# Fitting an antibody to a DUF4926 protein

The target is a DUF4926 domain-containing protein, or possibly one domain of it. Its site combines strands, neighboring loops and short helical stretches, mixing hydrophobic and charged side chains.

Target: MNLLQAYEVVDSIYLLILDSAGKKALVVDTTDNGSVALLFETYEEETKVLNIAYNDRWNAIEVTVGVE

Starting antibody Fv: VH: EVQLVESGGGLVQPGGSLRLSCAASGFTLRYYIMSWVRQAPGKGLEWVATISPIGDKTYYLDSVKGRFTISRDSSKNTLYLQMNSLRAEDTAVYYCAPEFPGGFDYWGQGTLVTVSS VL: DIQMTQSPSSLSASVGDRVTITCKASQNIKKYLAWYQQKPGKAPKTLIYLASNLATGVPSRFSGSGSGTDFTLTISSLQPEDFATYFCLQTYSDPLTFGQGTKVEIK

Modelled complex:
Amino acid sequence: MNLLQAYEVVDSIYLLILDSAGKKALVVDTTDNGSVALLFETYEEETKVLNIAYNDRWNAIEVTVGVE
Amino acid sequence: EVQLVESGGGLVQPGGSLRLSCAASGFTLRYYIMSWVRQAPGKGLEWVATISPIGDKTYYLDSVKGRFTISRDSSKNTLYLQMNSLRAEDTAVYYCAPEFPGGFDYWGQGTLVTVSS
Amino acid sequence: DIQMTQSPSSLSASVGDRVTITCKASQNIKKYLAWYQQKPGKAPKTLIYLASNLATGVPSRFSGSGSGTDFTLTISSLQPEDFATYFCLQTYSDPLTFGQGTKVEIK
Repeated sequence: MNLLQAYEVVDSIYLLILDSAGKKALVVDTTDNGSVALLFETYEEETKVLNIAYNDRWNAIEVTVGVE
Repeated sequence: EVQLVESGGGLVQPGGSLRLSCAASGFTLRYYIMSWVRQAPGKGLEWVATISPIGDKTYYLDSVKGRFTISRDSSKNTLYLQMNSLRAEDTAVYYCAPEFPGGFDYWGQGTLVTVSS
Repeated sequence: DIQMTQSPSSLSASVGDRVTITCKASQNIKKYLAWYQQKPGKAPKTLIYLASNLATGVPSRFSGSGSGTDFTLTISSLQPEDFATYFCLQTYSDPLTFGQGTKVEIK
């Protein structure tokens, strides 16, 4: 699964994006075009998704992406 | 370059108020979860408060609920902590930091709050 | 609240020694643990996030391991600049809680 595919199927106002280095933590407001634009300026659409989980603390979907 | 600068600390009597500021540069505060963490002199670290990116959710350490208010002003790229009804045990260096599920990424240099009669 | 207990509270070691610091959570926190280094008069610095991931710019002699309740920070070959206090943090649930710290002193 790539990042665009994950984005298209997630039904959540917020996404928490973690990269494999963990230094970047991006909070995506899926209702805000600027926030979504920042997501795809930061990671390519074809970026591999390593994990999808629910984050109870933030009531949001947590997507871990692979970066090299 | 990412930079966080805390300010607004000082000496205040018990029951007094202070407003801390955290000015961010090199990133847009609006897109990040932000937190305040404090450290009493010679003591360990203690989480104080967290705010969601748009400000719709806030979380507080129980001992500061009702006294402290975390807020942000996106137009100034600045995070705030309004501290009311200050107590001696609130004496600490206060740091701001962006938060992610795996921890805090950057830390400011801190601003000292001293509550003393 | 989740209590984080670090061991030891302090240690003395020589340059070149392997140093191990442990952190135990009072309940399962999965992988949601970070390690920080703090030198006197300075802000904390991130070493490890999500139990085992090395933060950018952190020397490879630092490593983290563990999941669930038992976590370890290892310094494979202690250097003079590693003289500091080390803290763990759980980010699994509110309130976020830190361990009490481990002071590393060089002989």

Numbering is sequential along each chain. All structures and binding verdicts here are computed, not measured. Each design edits the template, the best design so far.

## The central strands and target W58

Q: What does heavy P53L/K57R/F100Y with light D94E do? Heavy P53 touches target V27, heavy K57 grazes target W58, heavy F100 contacts target L18 and A25, and light D94 pairs with target R57.

A: Binding is far more likely by the model, making this the template. In a shifted pose, heavy L53 meets target Y14 and W58, and heavy R57 pairs with target D56. Heavy Y100 lies along target K24–V27, hydrogen-bonding to the V27 backbone, while light E94 keeps its salt bridge. Added packing and bonding probably help, though no edit is isolated.

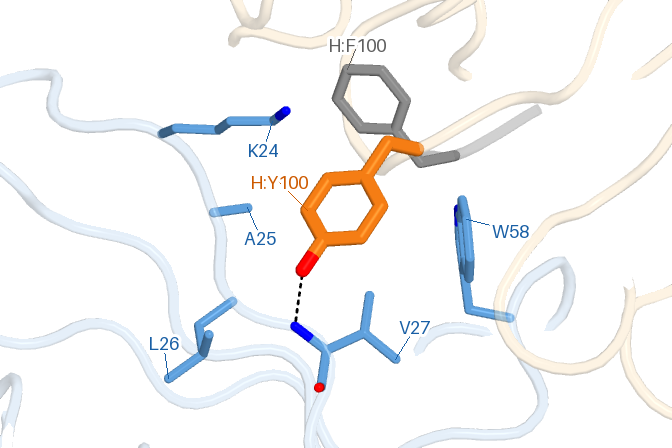
Heavy F100Y beside target K24–V27 and W58, with the old side chain gray, the new orange and the target blue. In every panel, a dashed line is a polar contact in that particular model; some don't hold up in repeat predictions, and the text doesn't count them.

Q: What about heavy R30V/I33M/R57D/E99V? Heavy R30, R57 and E99 form salt bridges with target D29, D56 and R57, respectively; heavy I33 touches target R57 and W58.

A: The design is far less likely to bind, by the model, which cannot place it reliably. Removing those charge pairs, and potentially facing target D56 with another acid, may explain it.

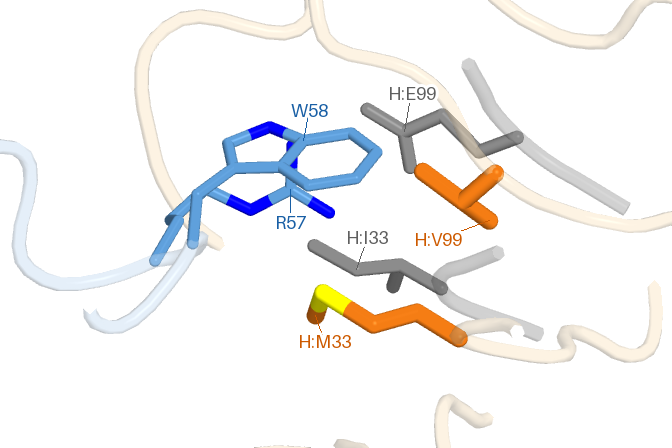
Heavy I33M/E99V near target R57 and W58.

Q: How does heavy I33L/D105E fare? Heavy I33 rests against target R57 and W58, and heavy D105 pairs with target K24.

A: The model rates binding more likely, so both edits stay. Heavy L33 retains only W58, heavy E105 has no stable partner, and heavy R57 gains target N59. Leucine may fit better, but these contacts hardly explain the gain.

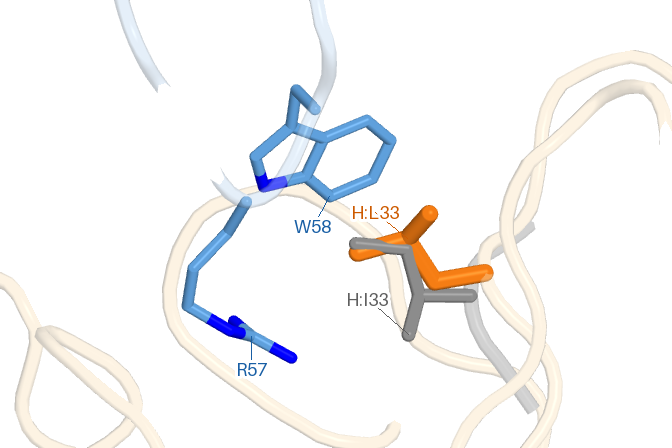
Heavy I33L beside target R57 and W58.

## The L18–K24 patch and target V27

Q: Light N53 touches target K23 and hydrogen-bonds to its backbone. What does light N53W do?

A: Predicted binding becomes more likely, and this is the new template. The tryptophan covers target L18, D19, S20, K23 and K24, while light Y49 takes up the backbone bond. The broad ring's packing probably outweighs the loss of heavy R57's salt bridge to target D56.

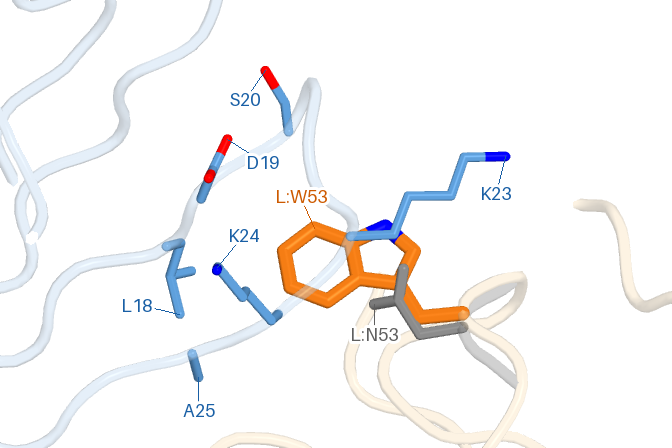
Light N53W against target L18–S20 and K23–A25.

Q: Heavy Y31 leans on target V27. What follows from heavy Y31F?

A: The modelled chance of binding barely moves, and the template stands. Phenylalanine keeps the contact, suggesting the hydroxyl contributes little.

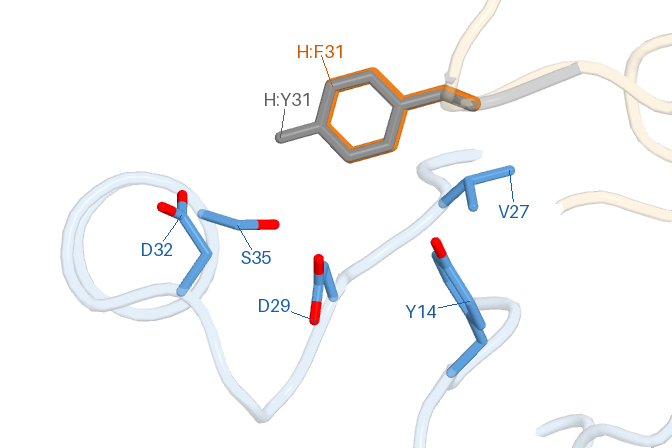
Heavy Y31F near target Y14, V27 and D29.

Q: What if heavy Y31F, at target V27, accompanies light W53N, replacing the ring over target L18–S20, K23 and K24?

A: By the model, this is less likely to bind. Asparagine reaches only target G22 and the K23 backbone. Since Y31F alone is neutral, the lost tryptophan is the probable cause.

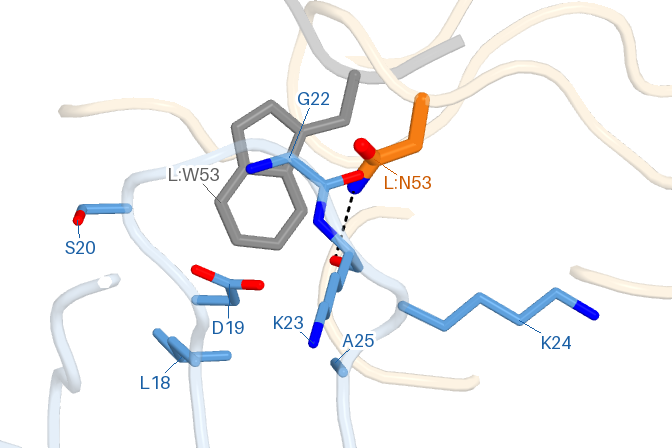
Light W53N beside target L18–S20 and G22–A25.

Q: And heavy Y31F with light K30S? The tyrosine contacts target V27; the lysine has no lasting partner.

A: Binding is about as likely as before in the model, so neither edit is kept. Heavy F31 still touches V27, and light S30 is also unengaged, so that position seems unimportant here.

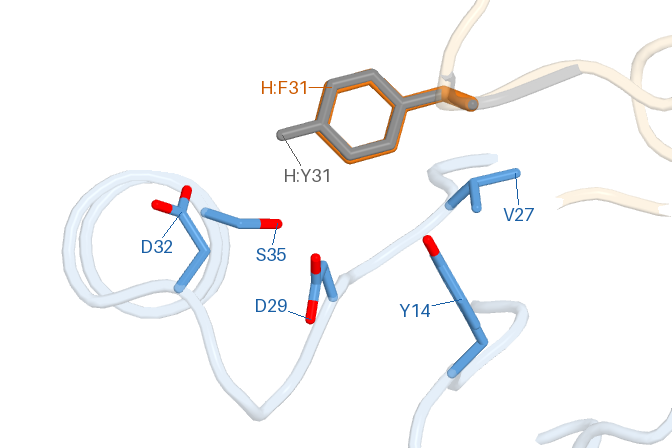
Heavy Y31F among target Y14, V27, D29, D32 and S35.

Q: What does heavy Y100F with light Y49I/L50Y do? Heavy Y100 lines target A25–V27, bonding to the V27 backbone; light Y49 bonds to target K23's backbone; light L50 touches target L18.

A: The model finds binding less likely, and the template remains. Light Y50 still contacts L18, but both backbone hydrogen bonds vanish. The missing hydroxyls are plausible causes, though their effects cannot be separated.

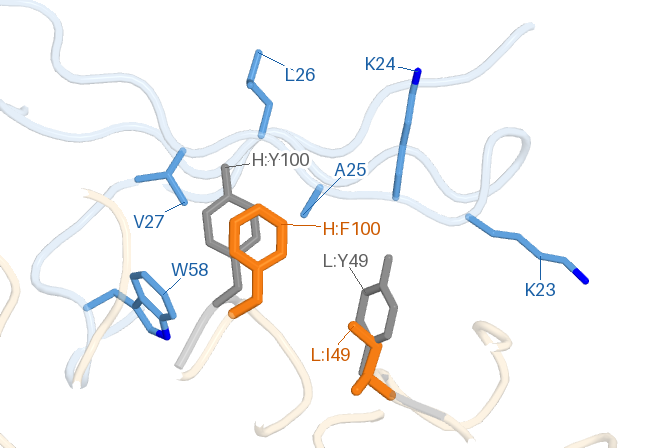
Heavy Y100F and light Y49I along target K23–V27.

Q: Consider heavy L29F/Y31F with light S93E. Heavy L29 has no regular target contact, heavy Y31 touches target V27, and light S93 brushes target R57. What happens?

A: This design is more likely to bind, by the model, and becomes the template. Heavy F31 now spans target Y14, V27 and D29; heavy F29 stays uninvolved and light E93 marginal. Y31F alone is neutral, so F29 might reshape the loop, or E93 might attract target R57 from a distance.

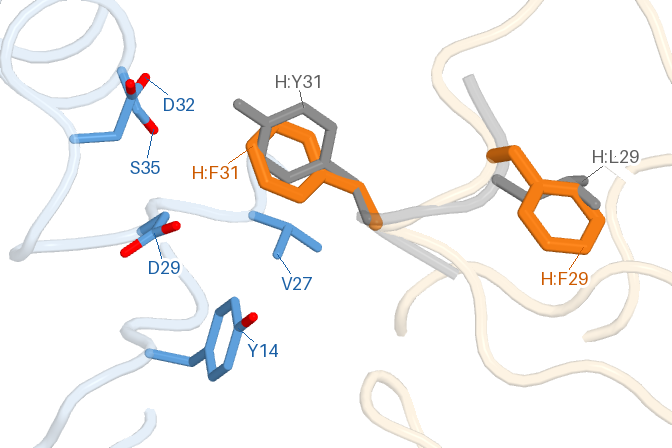
Heavy L29F/Y31F near target Y14, V27 and D29.

Q: How does heavy F31W/R57H with light L50F compare? The old residues touch target Y14/V27/D29, N59 and L18, respectively.

A: Modelled binding is far less likely. Heavy W31 keeps V27 but trades Y14 and D29 for target S35, heavy H57 disengages, and light F50 retains L18. Light K31 also loses its salt bridge to target E62. Extra bulk or the lost arginine could be responsible.

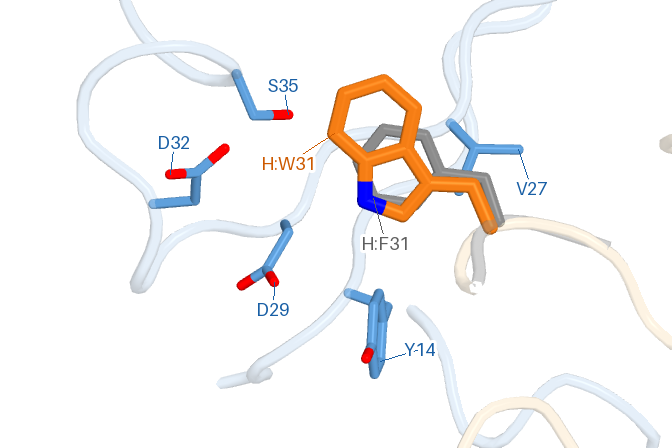
Heavy F31W beside target Y14, V27, D29 and S35.

## Around target Y14, D29 and R57

Q: Heavy R30 pairs with target D29 and D32, and heavy L53 sits against target Y14 and W58. What does heavy R30S/L53K do?

A: The model considers binding far less likely and finds no dependable pose. Serine cannot form salt bridges, and lysine brings charge to a hydrophobic contact; either could hurt.

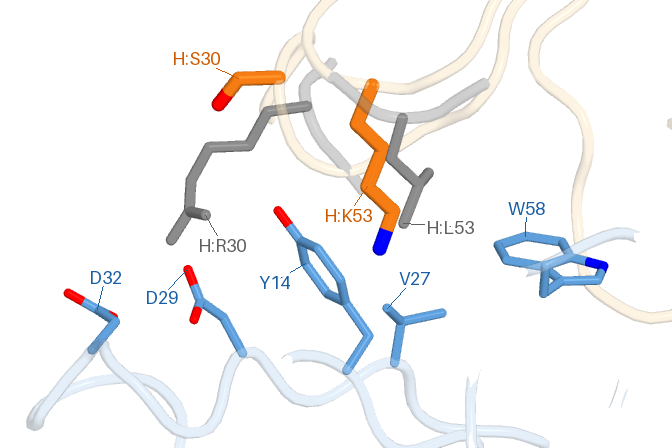
Heavy R30S/L53K near target Y14, D29, D32 and W58.

Q: Heavy I54 touches target Y14. What about heavy I54V?

A: The predicted likelihood of binding is essentially unchanged, as is the template. Valine still reaches Y14, so the extra carbon appears dispensable.

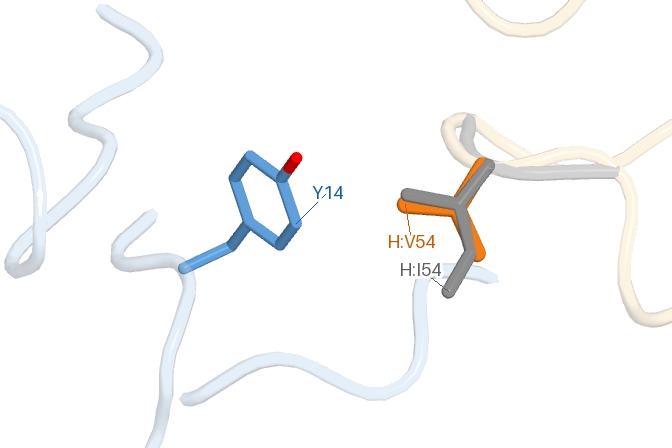
Heavy I54V against target Y14.

Q: What comes of heavy R30K/L53K/P101N with light E94Y? Heavy R30 pairs with target D29 and D32, heavy L53 contacts target Y14 and W58, heavy P101 nestles among target L16, A25, V27 and W58, and light E94 pairs with target R57.

A: Binding becomes far less likely by the model, with no trustworthy pose. Position 30 stays positive, but polar groups at hydrophobic contacts and the lost light-chain acid may disrupt the fit.

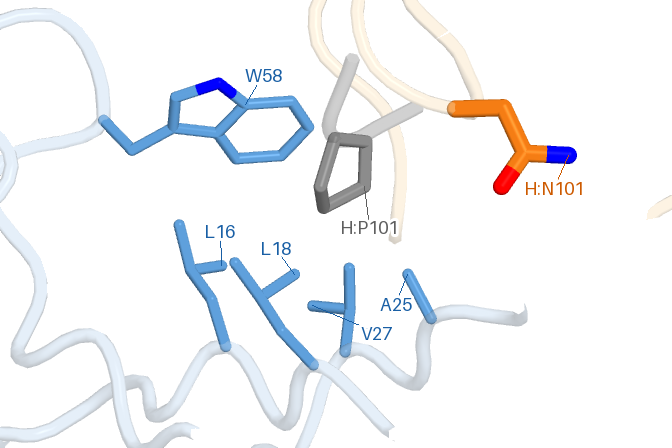
Heavy P101N among target L16, L18, A25, V27 and W58.

Q: Heavy E99 forms a salt bridge with target R57. What does heavy E99D do?

A: It is less likely to bind, by the model. The bridge survives, but light T91's backbone hydrogen bond to target R57 disappears. The shorter acid may pull that arginine out of position.

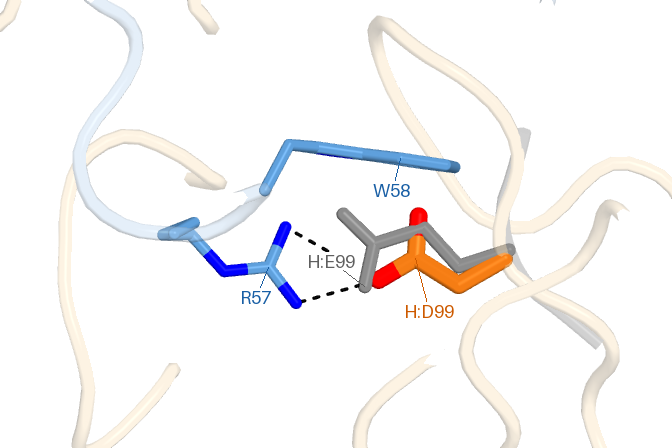
Heavy E99D beside target R57 and W58.

Q: What about heavy R30T/F31W/P101R with light Y32F? Heavy R30 pairs with target D29 and D32, heavy F31 touches target Y14, V27 and D29, heavy P101 contacts target L16, A25, V27 and W58, and light Y32 hydrogen-bonds to target E62.

A: The model makes binding far less likely and leaves the pose uncertain. Arginine may crowd proline's hydrophobic niche, while the salt bridges and hydroxyl are also gone. No single cause is established.

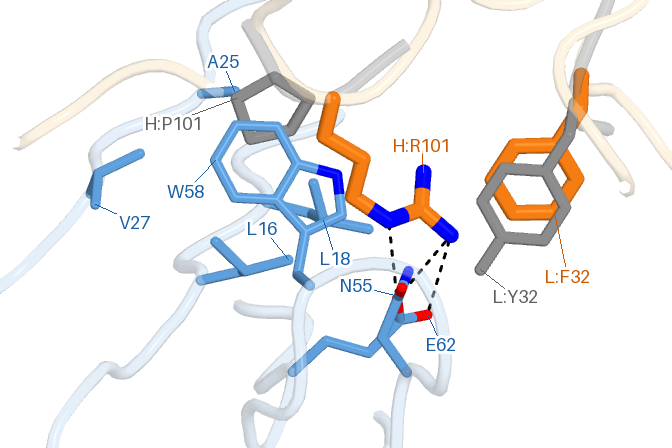
Heavy P101R and light Y32F near target L16, V27, W58 and E62.

## What the target wants

The best design, far more likely than the start to bind by the model, carries heavy L29F/Y31F/I33L/P53L/K57R/F100Y/D105E and light N53W/S93E/D94E.

Final sequence: VH: EVQLVESGGGLVQPGGSLRLSCAASGFTFRFYLMSWVRQAPGKGLEWVATISLIGDRTYYLDSVKGRFTISRDSSKNTLYLQMNSLRAEDTAVYYCAPEYPGGFEYWGQGTLVTVSS VL: DIQMTQSPSSLSASVGDRVTITCKASQNIKKYLAWYQQKPGKAPKTLIYLASWLATGVPSRFSGSGSGTDFTLTISSLQPEDFATYFCLQTYEEPLTFGQGTKVEIK

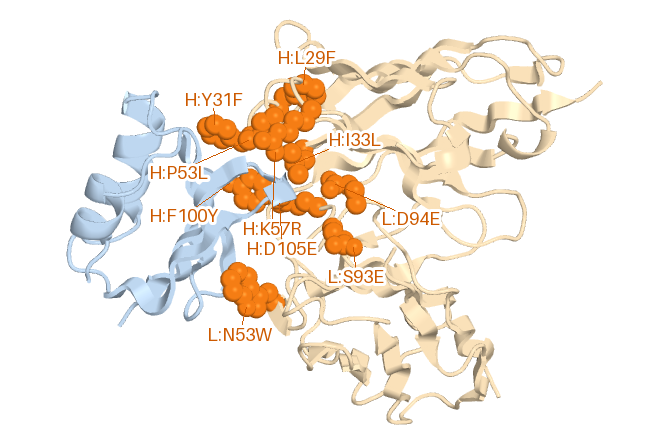
The final complex, target pale blue and binder pale orange, with changed side chains as orange spheres.

The predictions favor a hydrophobic center: heavy F31, L33, L53, Y100 and P101 over target Y14, L16, A25, V27 and W58, with Y100 also bonding to the backbone. Beside it, they favor a broad aromatic at light 53 over target L18–K24.

Complementary partners surround this center: heavy R30 for target D29 and D32, heavy E99 and light E94 for target R57, and light K31 and Y32 for target E62. Heavy 54 tolerates valine.

The model disfavors shortening heavy E99 or returning light W53 to asparagine. On weaker evidence from combined edits, it also disfavors polar or charged residues at heavy 53 and 101, tryptophan at heavy 31, replacing heavy R30 or R57, and removing the interface's hydrogen-bonding tyrosine hydroxyls.